Biochemist: What surface does the binder cover on this target, a DUF4926 domain-containing protein from unclassified Nitrospirota?

Structural biologist: An exposed strand edge and the loops around it. The 66-residue minibinder pairs a strand with that edge and lays a helix alongside. All structures and binding outcomes here are computed, not measured.

Biochemist: The target sequence is MSSVKVNDLDLNSPESIRVNLEKFPGERVTLSLIGGGELQGVVNKVGATTLYITELTGKEFFDAIVRLDHISAITVKMRNK

The starting binder, our first baseline, is SIPLEDMDFKDEIGKIFEKEMMKIIEEFEKIAKEKNLEVIMKVETVIDKNGKKYSYLLIKLEEKEQ

Predicted starting complex, target first:
């Protein structure tokens, strides 16, 4: 039921990352980090330079606060139902 | 996780994140006090192939131990 396909977004700039994140509050996304790690969770609040993401997969109920300039890609996955 | 009474840790988090996102941490602290919960924070660091470090903050509320 998502309107955004997996791996459809090309987020090569911090401004593009912020603008695209602002389109998906409440959506579950996977963030690729510049250092090679990944975070998966629900977009909650997007600031000028930071992102608050909740309901993280595999992080024992932690939420995260992430710098936008550390994000290299964003994937929005379709729900399987 | 690092206890909230460690003011050096909180100052270091402030250097990493903007003031508006520090308000999220303050909101967690307010809720924790109101509901008698504990705020748990943890910094995770990703190191790229050049050795450059990229950190993000993990945060949650937990019930206090009895």
């Amino acid at each position: 039921m998502s309107s955004v396909k997996v791996n459809d977004l090309d987020l090569n700039s911090p401004e593009s990352i912020r603008v695209n994140l602002e389109k998906f509050p409440g959506e579950r996304v996977t963030l690729s980090l510049i250092g090679g790690g990944e975070l998966q969770g629900v977009v909650n609040k997007v600031g000028a330079t930071t992102l608050y993401i909740t309901e993280l997969t595999g992080k024992e109920f932690f939420d995260a606060i992430v710098r936008l300039d550390h994000i290299s890609a964003i994937t929005v996955k379709m729900r399987n139902k | 996780s690092i206890p909230l009474e460690d003011m050096d840790f909180k100052d270091e988090i402030g250097k990493i994140f903007e003031k508006e996102m520090m308000k999220i941490i303050e909101e967690f602290e307010k809720i924790a006090k109101e509901k008698n919960l504990e705020v748990i924070m943890k910094v995770e660091t990703v190191i790229d192939k050049n050795g450059k470090k990229y950190s993000y903050l993990l945060i949650k509320l937990e019930e206090k131990e009895q």

Is the first trial, I24→L + K60→E, a gain or a loss?

Structural biologist: Seemingly a large loss, with no reliable binding mode predicted. In the baseline, helix residue I24 rests on target Y52 and I65, while strand residue K60 lies against target F61 and F62 and hydrogen-bonds to the backbone of target E60. Glutamate cannot donate that bond, though either substitution could be responsible.

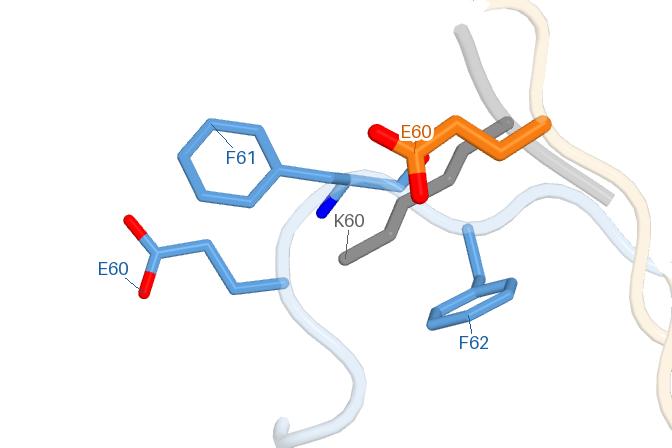
K60→E beside target E60, F61 and F62, with the old side chain gray, the new one orange and target residues blue. Here and below, any dashes link polar atoms that lie close in one sampled model; the text goes by what most predictions agree on, which may be fewer bonds.

Biochemist: Does Y54→N + S55→T bind more or less avidly?

Structural biologist: Less avidly, by prediction. On the binder's second strand, Y54 packs against target I34 and H70. Asparagine hydrogen-bonds to both, and T55 adds a backbone bond to H70. Yet binder F17 loses target T50 and V66, so the new bonds may not repay the lost packing.

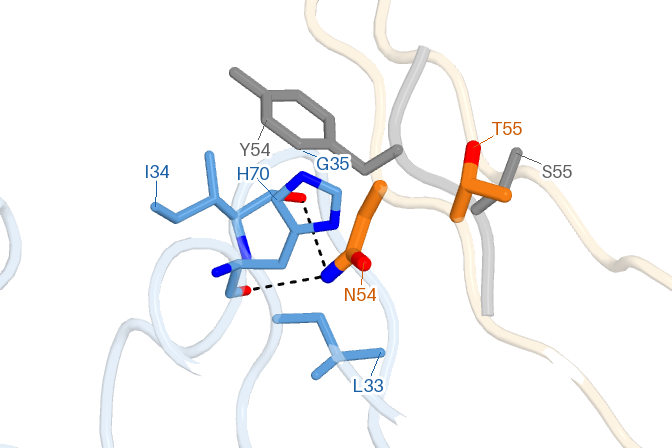
Y54→N + S55→T with target L33, I34, G35 and H70.

Biochemist: Does I40→G + Y54→E + K60→S strengthen or weaken the complex?

Structural biologist: It is predicted to weaken it greatly, leaving no dependable placement. Glycine removes the first-strand side chain that covers target F62, glutamate puts charge where tyrosine met target I34, and serine is probably too short for K60's contacts. Any of these could matter.

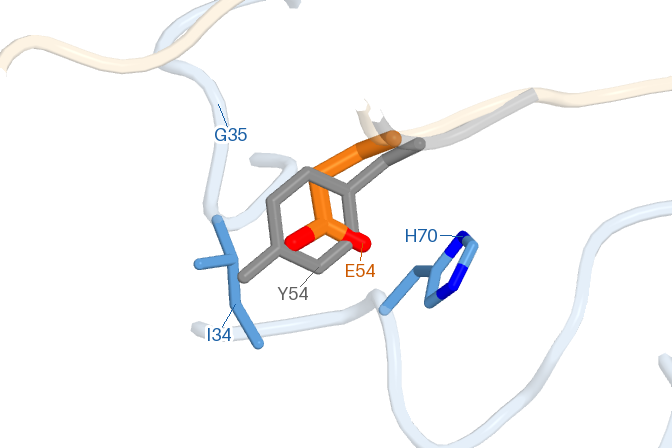
Y54→E near target I34, G35 and H70.

Biochemist: In the model, does F28→H + V46→T + S55→P tighten or loosen the complex?

Structural biologist: It tightens the modelled complex greatly and becomes the baseline. On the helix, H28 keeps phenylalanine's packing against target Y52 and adds a hydrogen bond. On the first strand, T46 retains valine's contact with target G35, reaches L33 and bonds to the I34 backbone. P55, like serine, only grazes target H70. Binder I16 and F17 also gain target T49. Adding polar groups while preserving shape plausibly helps, but the credit is shared.

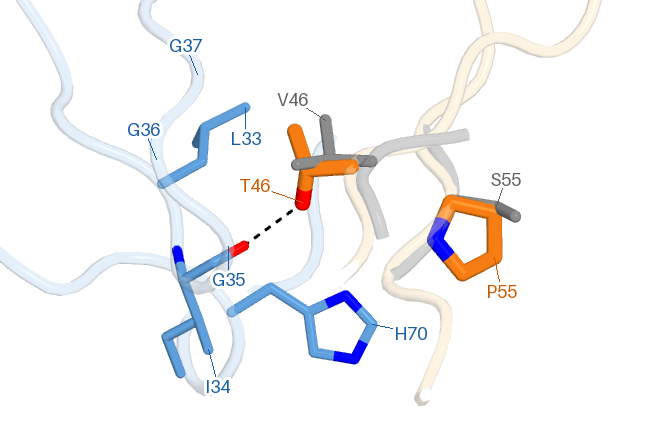
V46→T + S55→P beside target L33 to G37 and H70.

Biochemist: What's the likely effect of E27→I + D48→W + L58→N?

Structural biologist: Likely a large loss in binding. Isoleucine gives up the helix's salt bridge to target K45, and W48 only brushes target G35, as aspartate did. Second-strand L58 covers target F62 and A64, whereas asparagine keeps only F62 and probably suits that nonpolar patch poorly.

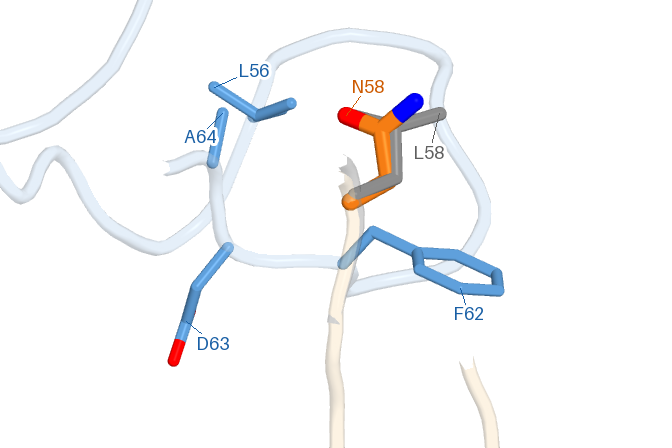
L58→N with target L56, F62, D63 and A64.

Biochemist: What is expected of E44→N + L57→Q?

Structural biologist: Probably unchanged binding, so the baseline stays. First-strand position 44 loses its salt bridge to target K59, while binder D11 gains one to target R67. Q57 keeps leucine's packing and backbone pairing with target I65, which makes sense because that pairing needs no particular side chain.

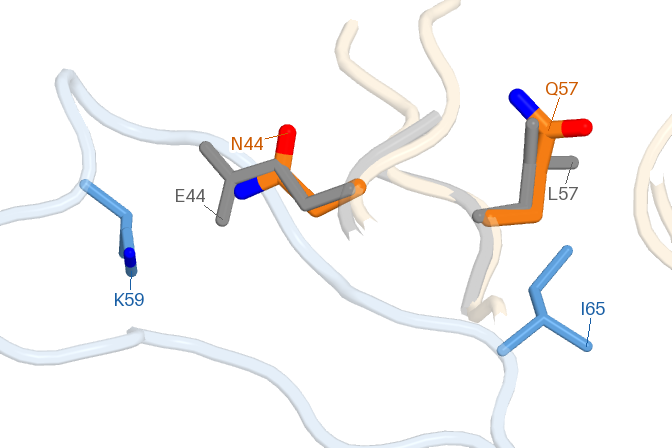
E44→N + L57→Q with target K59 and I65.

Biochemist: Is G14→N + M21→G + I59→L a gain or a loss?

Structural biologist: Seemingly neither; the prediction is a wash. Helix position 14 hardly touches the target either way. Glycine gives up most of M21's contact with target I65, but binder I25 picks that residue up. L59 preserves the backbone pairing with target D63 and adds A64, perhaps also compensating.

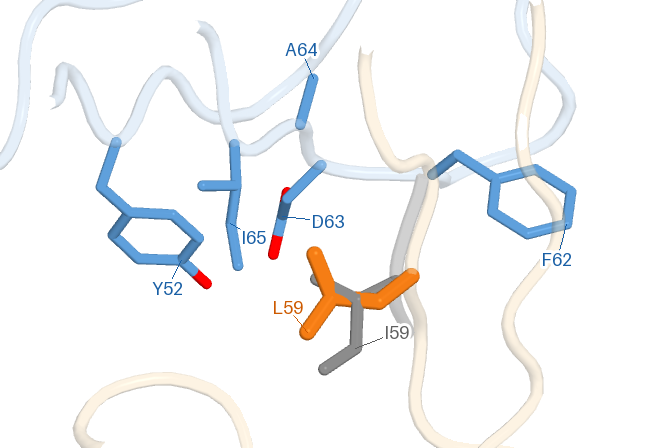
I59→L among target Y52 and F62 to I65.

Biochemist: Does Y54→D + K60→F bind more or less avidly?

Structural biologist: Far less avidly, with no trustworthy arrangement predicted. Aspartate replaces the ring against target I34 and H70 with a short, charged group. Phenylalanine might suit target F61 and F62, but cannot supply lysine's hydrogen bond. Their effects cannot be separated.

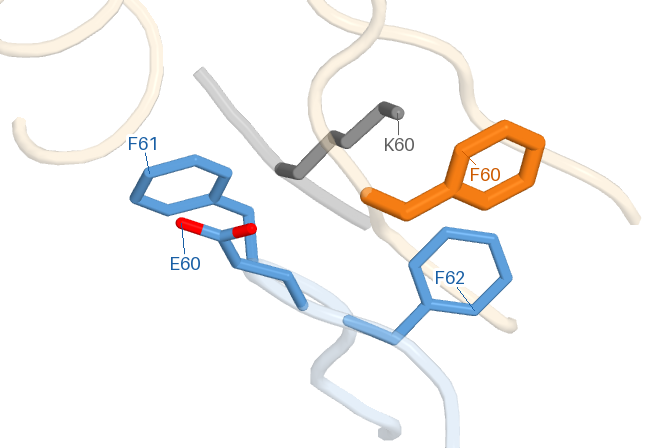
K60→F beside target E60, F61 and F62.

Biochemist: Does M21→I + I24→Y + H28→W strengthen or weaken the complex?

Structural biologist: It weakens the predicted complex greatly. I21 still touches target I65, but Y24 trades target Y52 for K45, and W28 packs on Y52 without histidine's hydrogen bond. Binder I16 and F17 lose target T49, suggesting that the larger rings displace the helix.

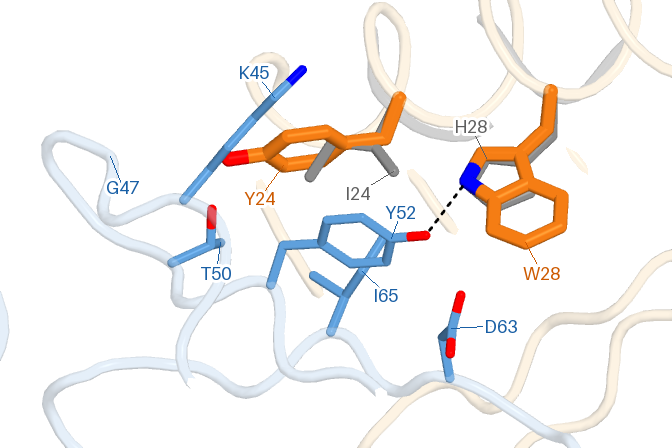
I24→Y + H28→W near target K45, T50, Y52 and I65.

Biochemist: Does I47→L + K60→Q tighten or loosen the modelled complex?

Structural biologist: It loosens it greatly in the model. First-strand position 47 only skims target G35, before and after. Glutamine keeps the packing on target F61 and F62 but loses the bond to the E60 backbone, and binder F17 leaves target T49. I suspect the missing lysine, though it is not changed alone.

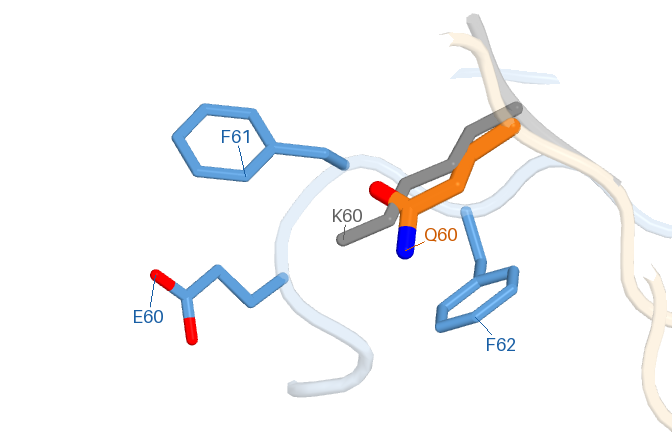
K60→Q with target E60, F61 and F62.

Biochemist: What's the likely effect of E20→L + L58→F?

Structural biologist: Likely a large loss, with no credible docking predicted. Helix residue E20 hydrogen-bonds to the backbone of target A48, T49 and T50, and to both threonine side chains. Leucine can do none of that, and phenylalanine may crowd L58's place against target F62 and A64.

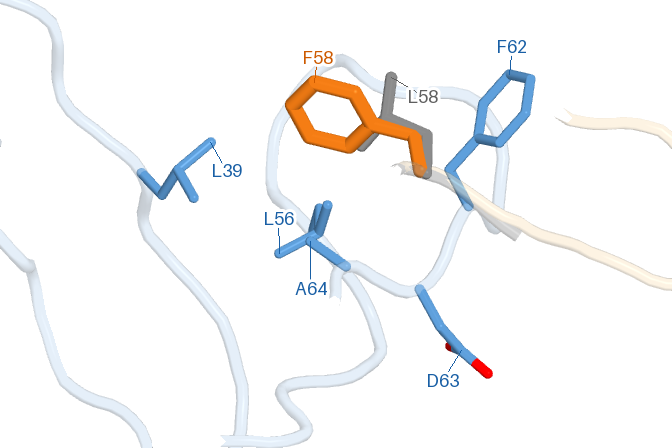
L58→F among target L39, L56, F62, D63 and A64.

Biochemist: What is expected of H28→R + P55→I + I59→V?

Structural biologist: Probably diminished binding. Arginine loses histidine's hydrogen bond and most of its contact with target Y52. The shorter V59 keeps its backbone pairing with target D63 but no longer packs against it. I55 gains a backbone bond to target H70, apparently not enough to compensate.

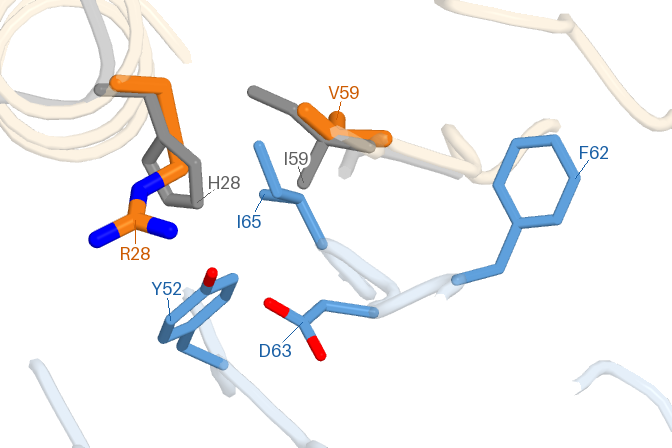
H28→R + I59→V with target Y52, F62, D63 and I65.

Biochemist: Is E44→H + Y56→L + L57→Y a gain or a loss?

Structural biologist: Seemingly neither, in the model. H44 abandons target K59. On the second strand, L56 keeps target L39 but loses L33 and V66, while Y57 retains only the backbone pairing with I65. Binder D11 and I13 gain target R67, which may offset this, though the contacts don't fully explain the tolerance.

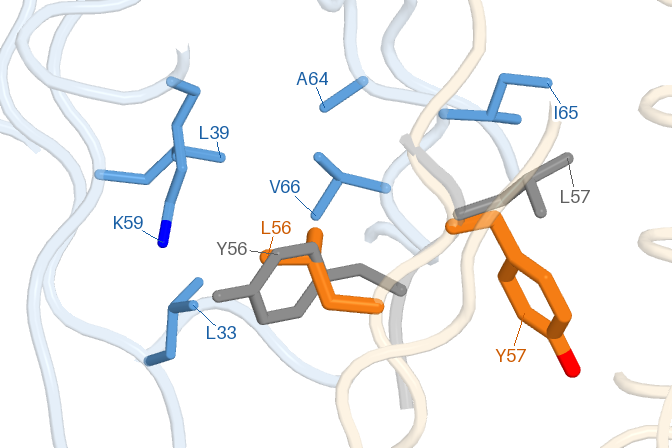
Y56→L + L57→Y near target L33, L39, I65 and V66.

Biochemist: Does E20→D + L58→M + I59→V bind more or less avidly?

Structural biologist: Far less avidly, by prediction. Aspartate keeps the charge but is one carbon shorter, and the hydrogen bonds to target A48, T49 and T50 vanish, suggesting that reach matters. M58 keeps target F62 but exchanges A64 for L56 and K59, and V59 loses target I65.

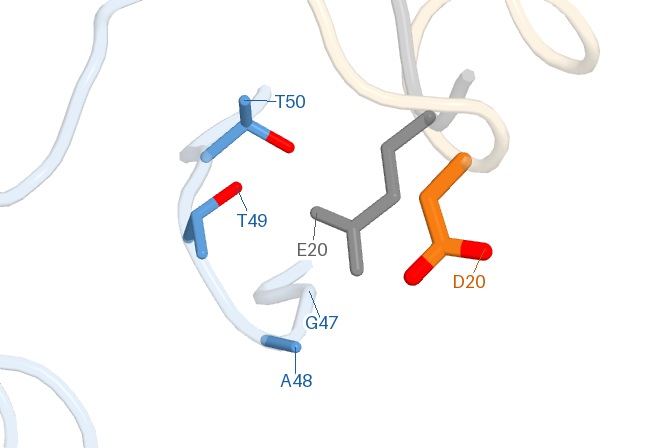
E20→D beside target G47, A48, T49 and T50.

Biochemist: Does I40→F + K42→F strengthen or weaken the complex?

Structural biologist: It is predicted to weaken it greatly. Both original first-strand residues lie against target F62. F42 still does, but F40 hardly reaches it, and binder F17 loses target T49 and V66. Two neighbouring rings may fit badly here, even facing an aromatic partner.

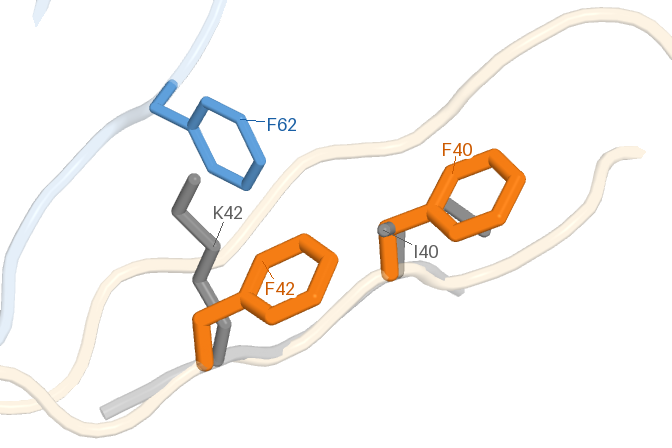
I40→F + K42→F around target F62.

Biochemist: Does E12→P + Y54→L tighten or loosen the modelled complex?

Structural biologist: It tightens it in the model and becomes the baseline. Leucine keeps tyrosine's packing on target I34 and H70, suggesting that nonpolar contact is enough there. Position 12 makes no stable target contact either way, but nearby binder F9 now packs on target R67 and D11 forms a salt bridge with it. Proline may shape the start of the helix, so either substitution could contribute.

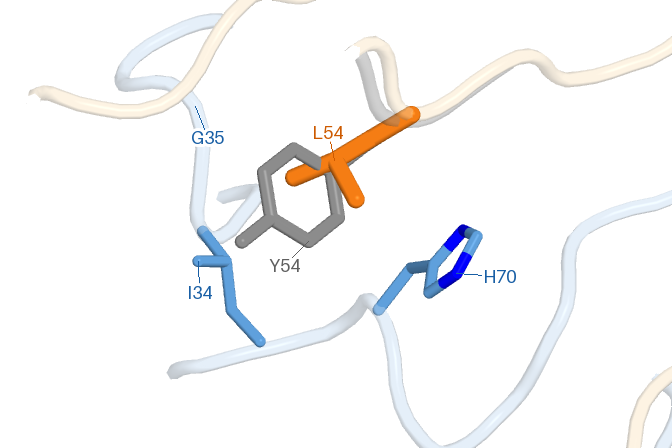
Y54→L with target I34, G35 and H70.

Biochemist: What's the likely effect of I13→N + I16→K?

Structural biologist: Likely no real change in binding. Both helix isoleucines touch target T49. Asparagine mostly lets go, while lysine maintains the contact, presumably through its hydrocarbon stem. Binder F9 also gains target H70.

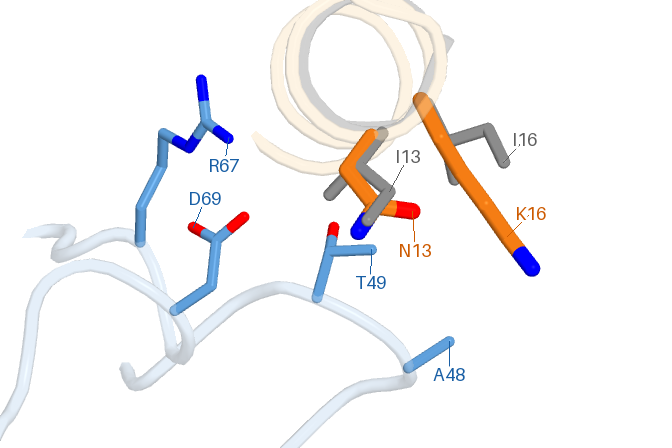
I13→N + I16→K near target A48, T49, R67 and D69.

Biochemist: What is expected of I13→N + I16→K + K42→R?

Structural biologist: Probably unchanged binding relative to the baseline. N13 and K16 behave much as before, and arginine lies against target F62 as lysine does. Since the pair alone is also neutral, this exchange of long, positive side chains appears tolerated.

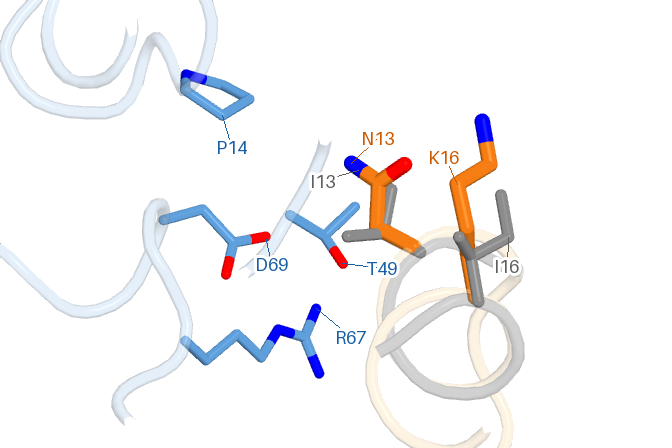
I13→N + I16→K with target P14, T49, R67 and D69.

Biochemist: Which design is best overall?

Structural biologist: The one carrying E12→P + F28→H + V46→T + Y54→L + S55→P, with a confident predicted interface that ranks far above the start.

Its sequence is SIPLEDMDFKDPIGKIFEKEMMKIIEEHEKIAKEKNLEVIMKVETTIDKNGKKLPYLLIKLEEKEQ

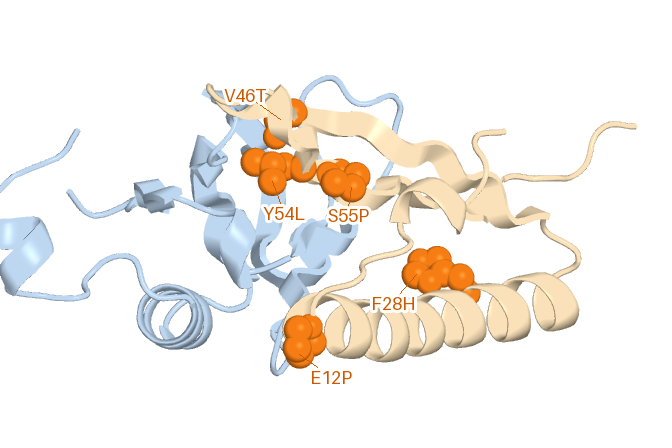
The final complex, with the target pale blue, the binder pale orange and side chains that differ from the start as orange spheres.

Biochemist: What does this target want from a binder?

Structural biologist: The predictions favor backbone pairing from binder positions 57 and 59 to target I65 and D63, surrounded by well-fitted side chains. Around target F62, they favor aliphatic I40 and L58, lysine or arginine at 42, and K60 bonding to the target E60 backbone. On the helix, they favor E20 reaching the target's A48 to T50 loop, nonpolar F17 and I24 against target I65, and H28 bonding to Y52. Near target I34, they favor a small hydrogen-bonding residue at 46 and nonpolar packing at 54. Binder positions 13, 16, 44 and 57 look permissive.

Most of this is inferred from combined substitutions, but the predictions argue against replacing E20, L58 or K60, putting an acid at 54, or crowding positions 24, 28, 40 and 42 with larger rings.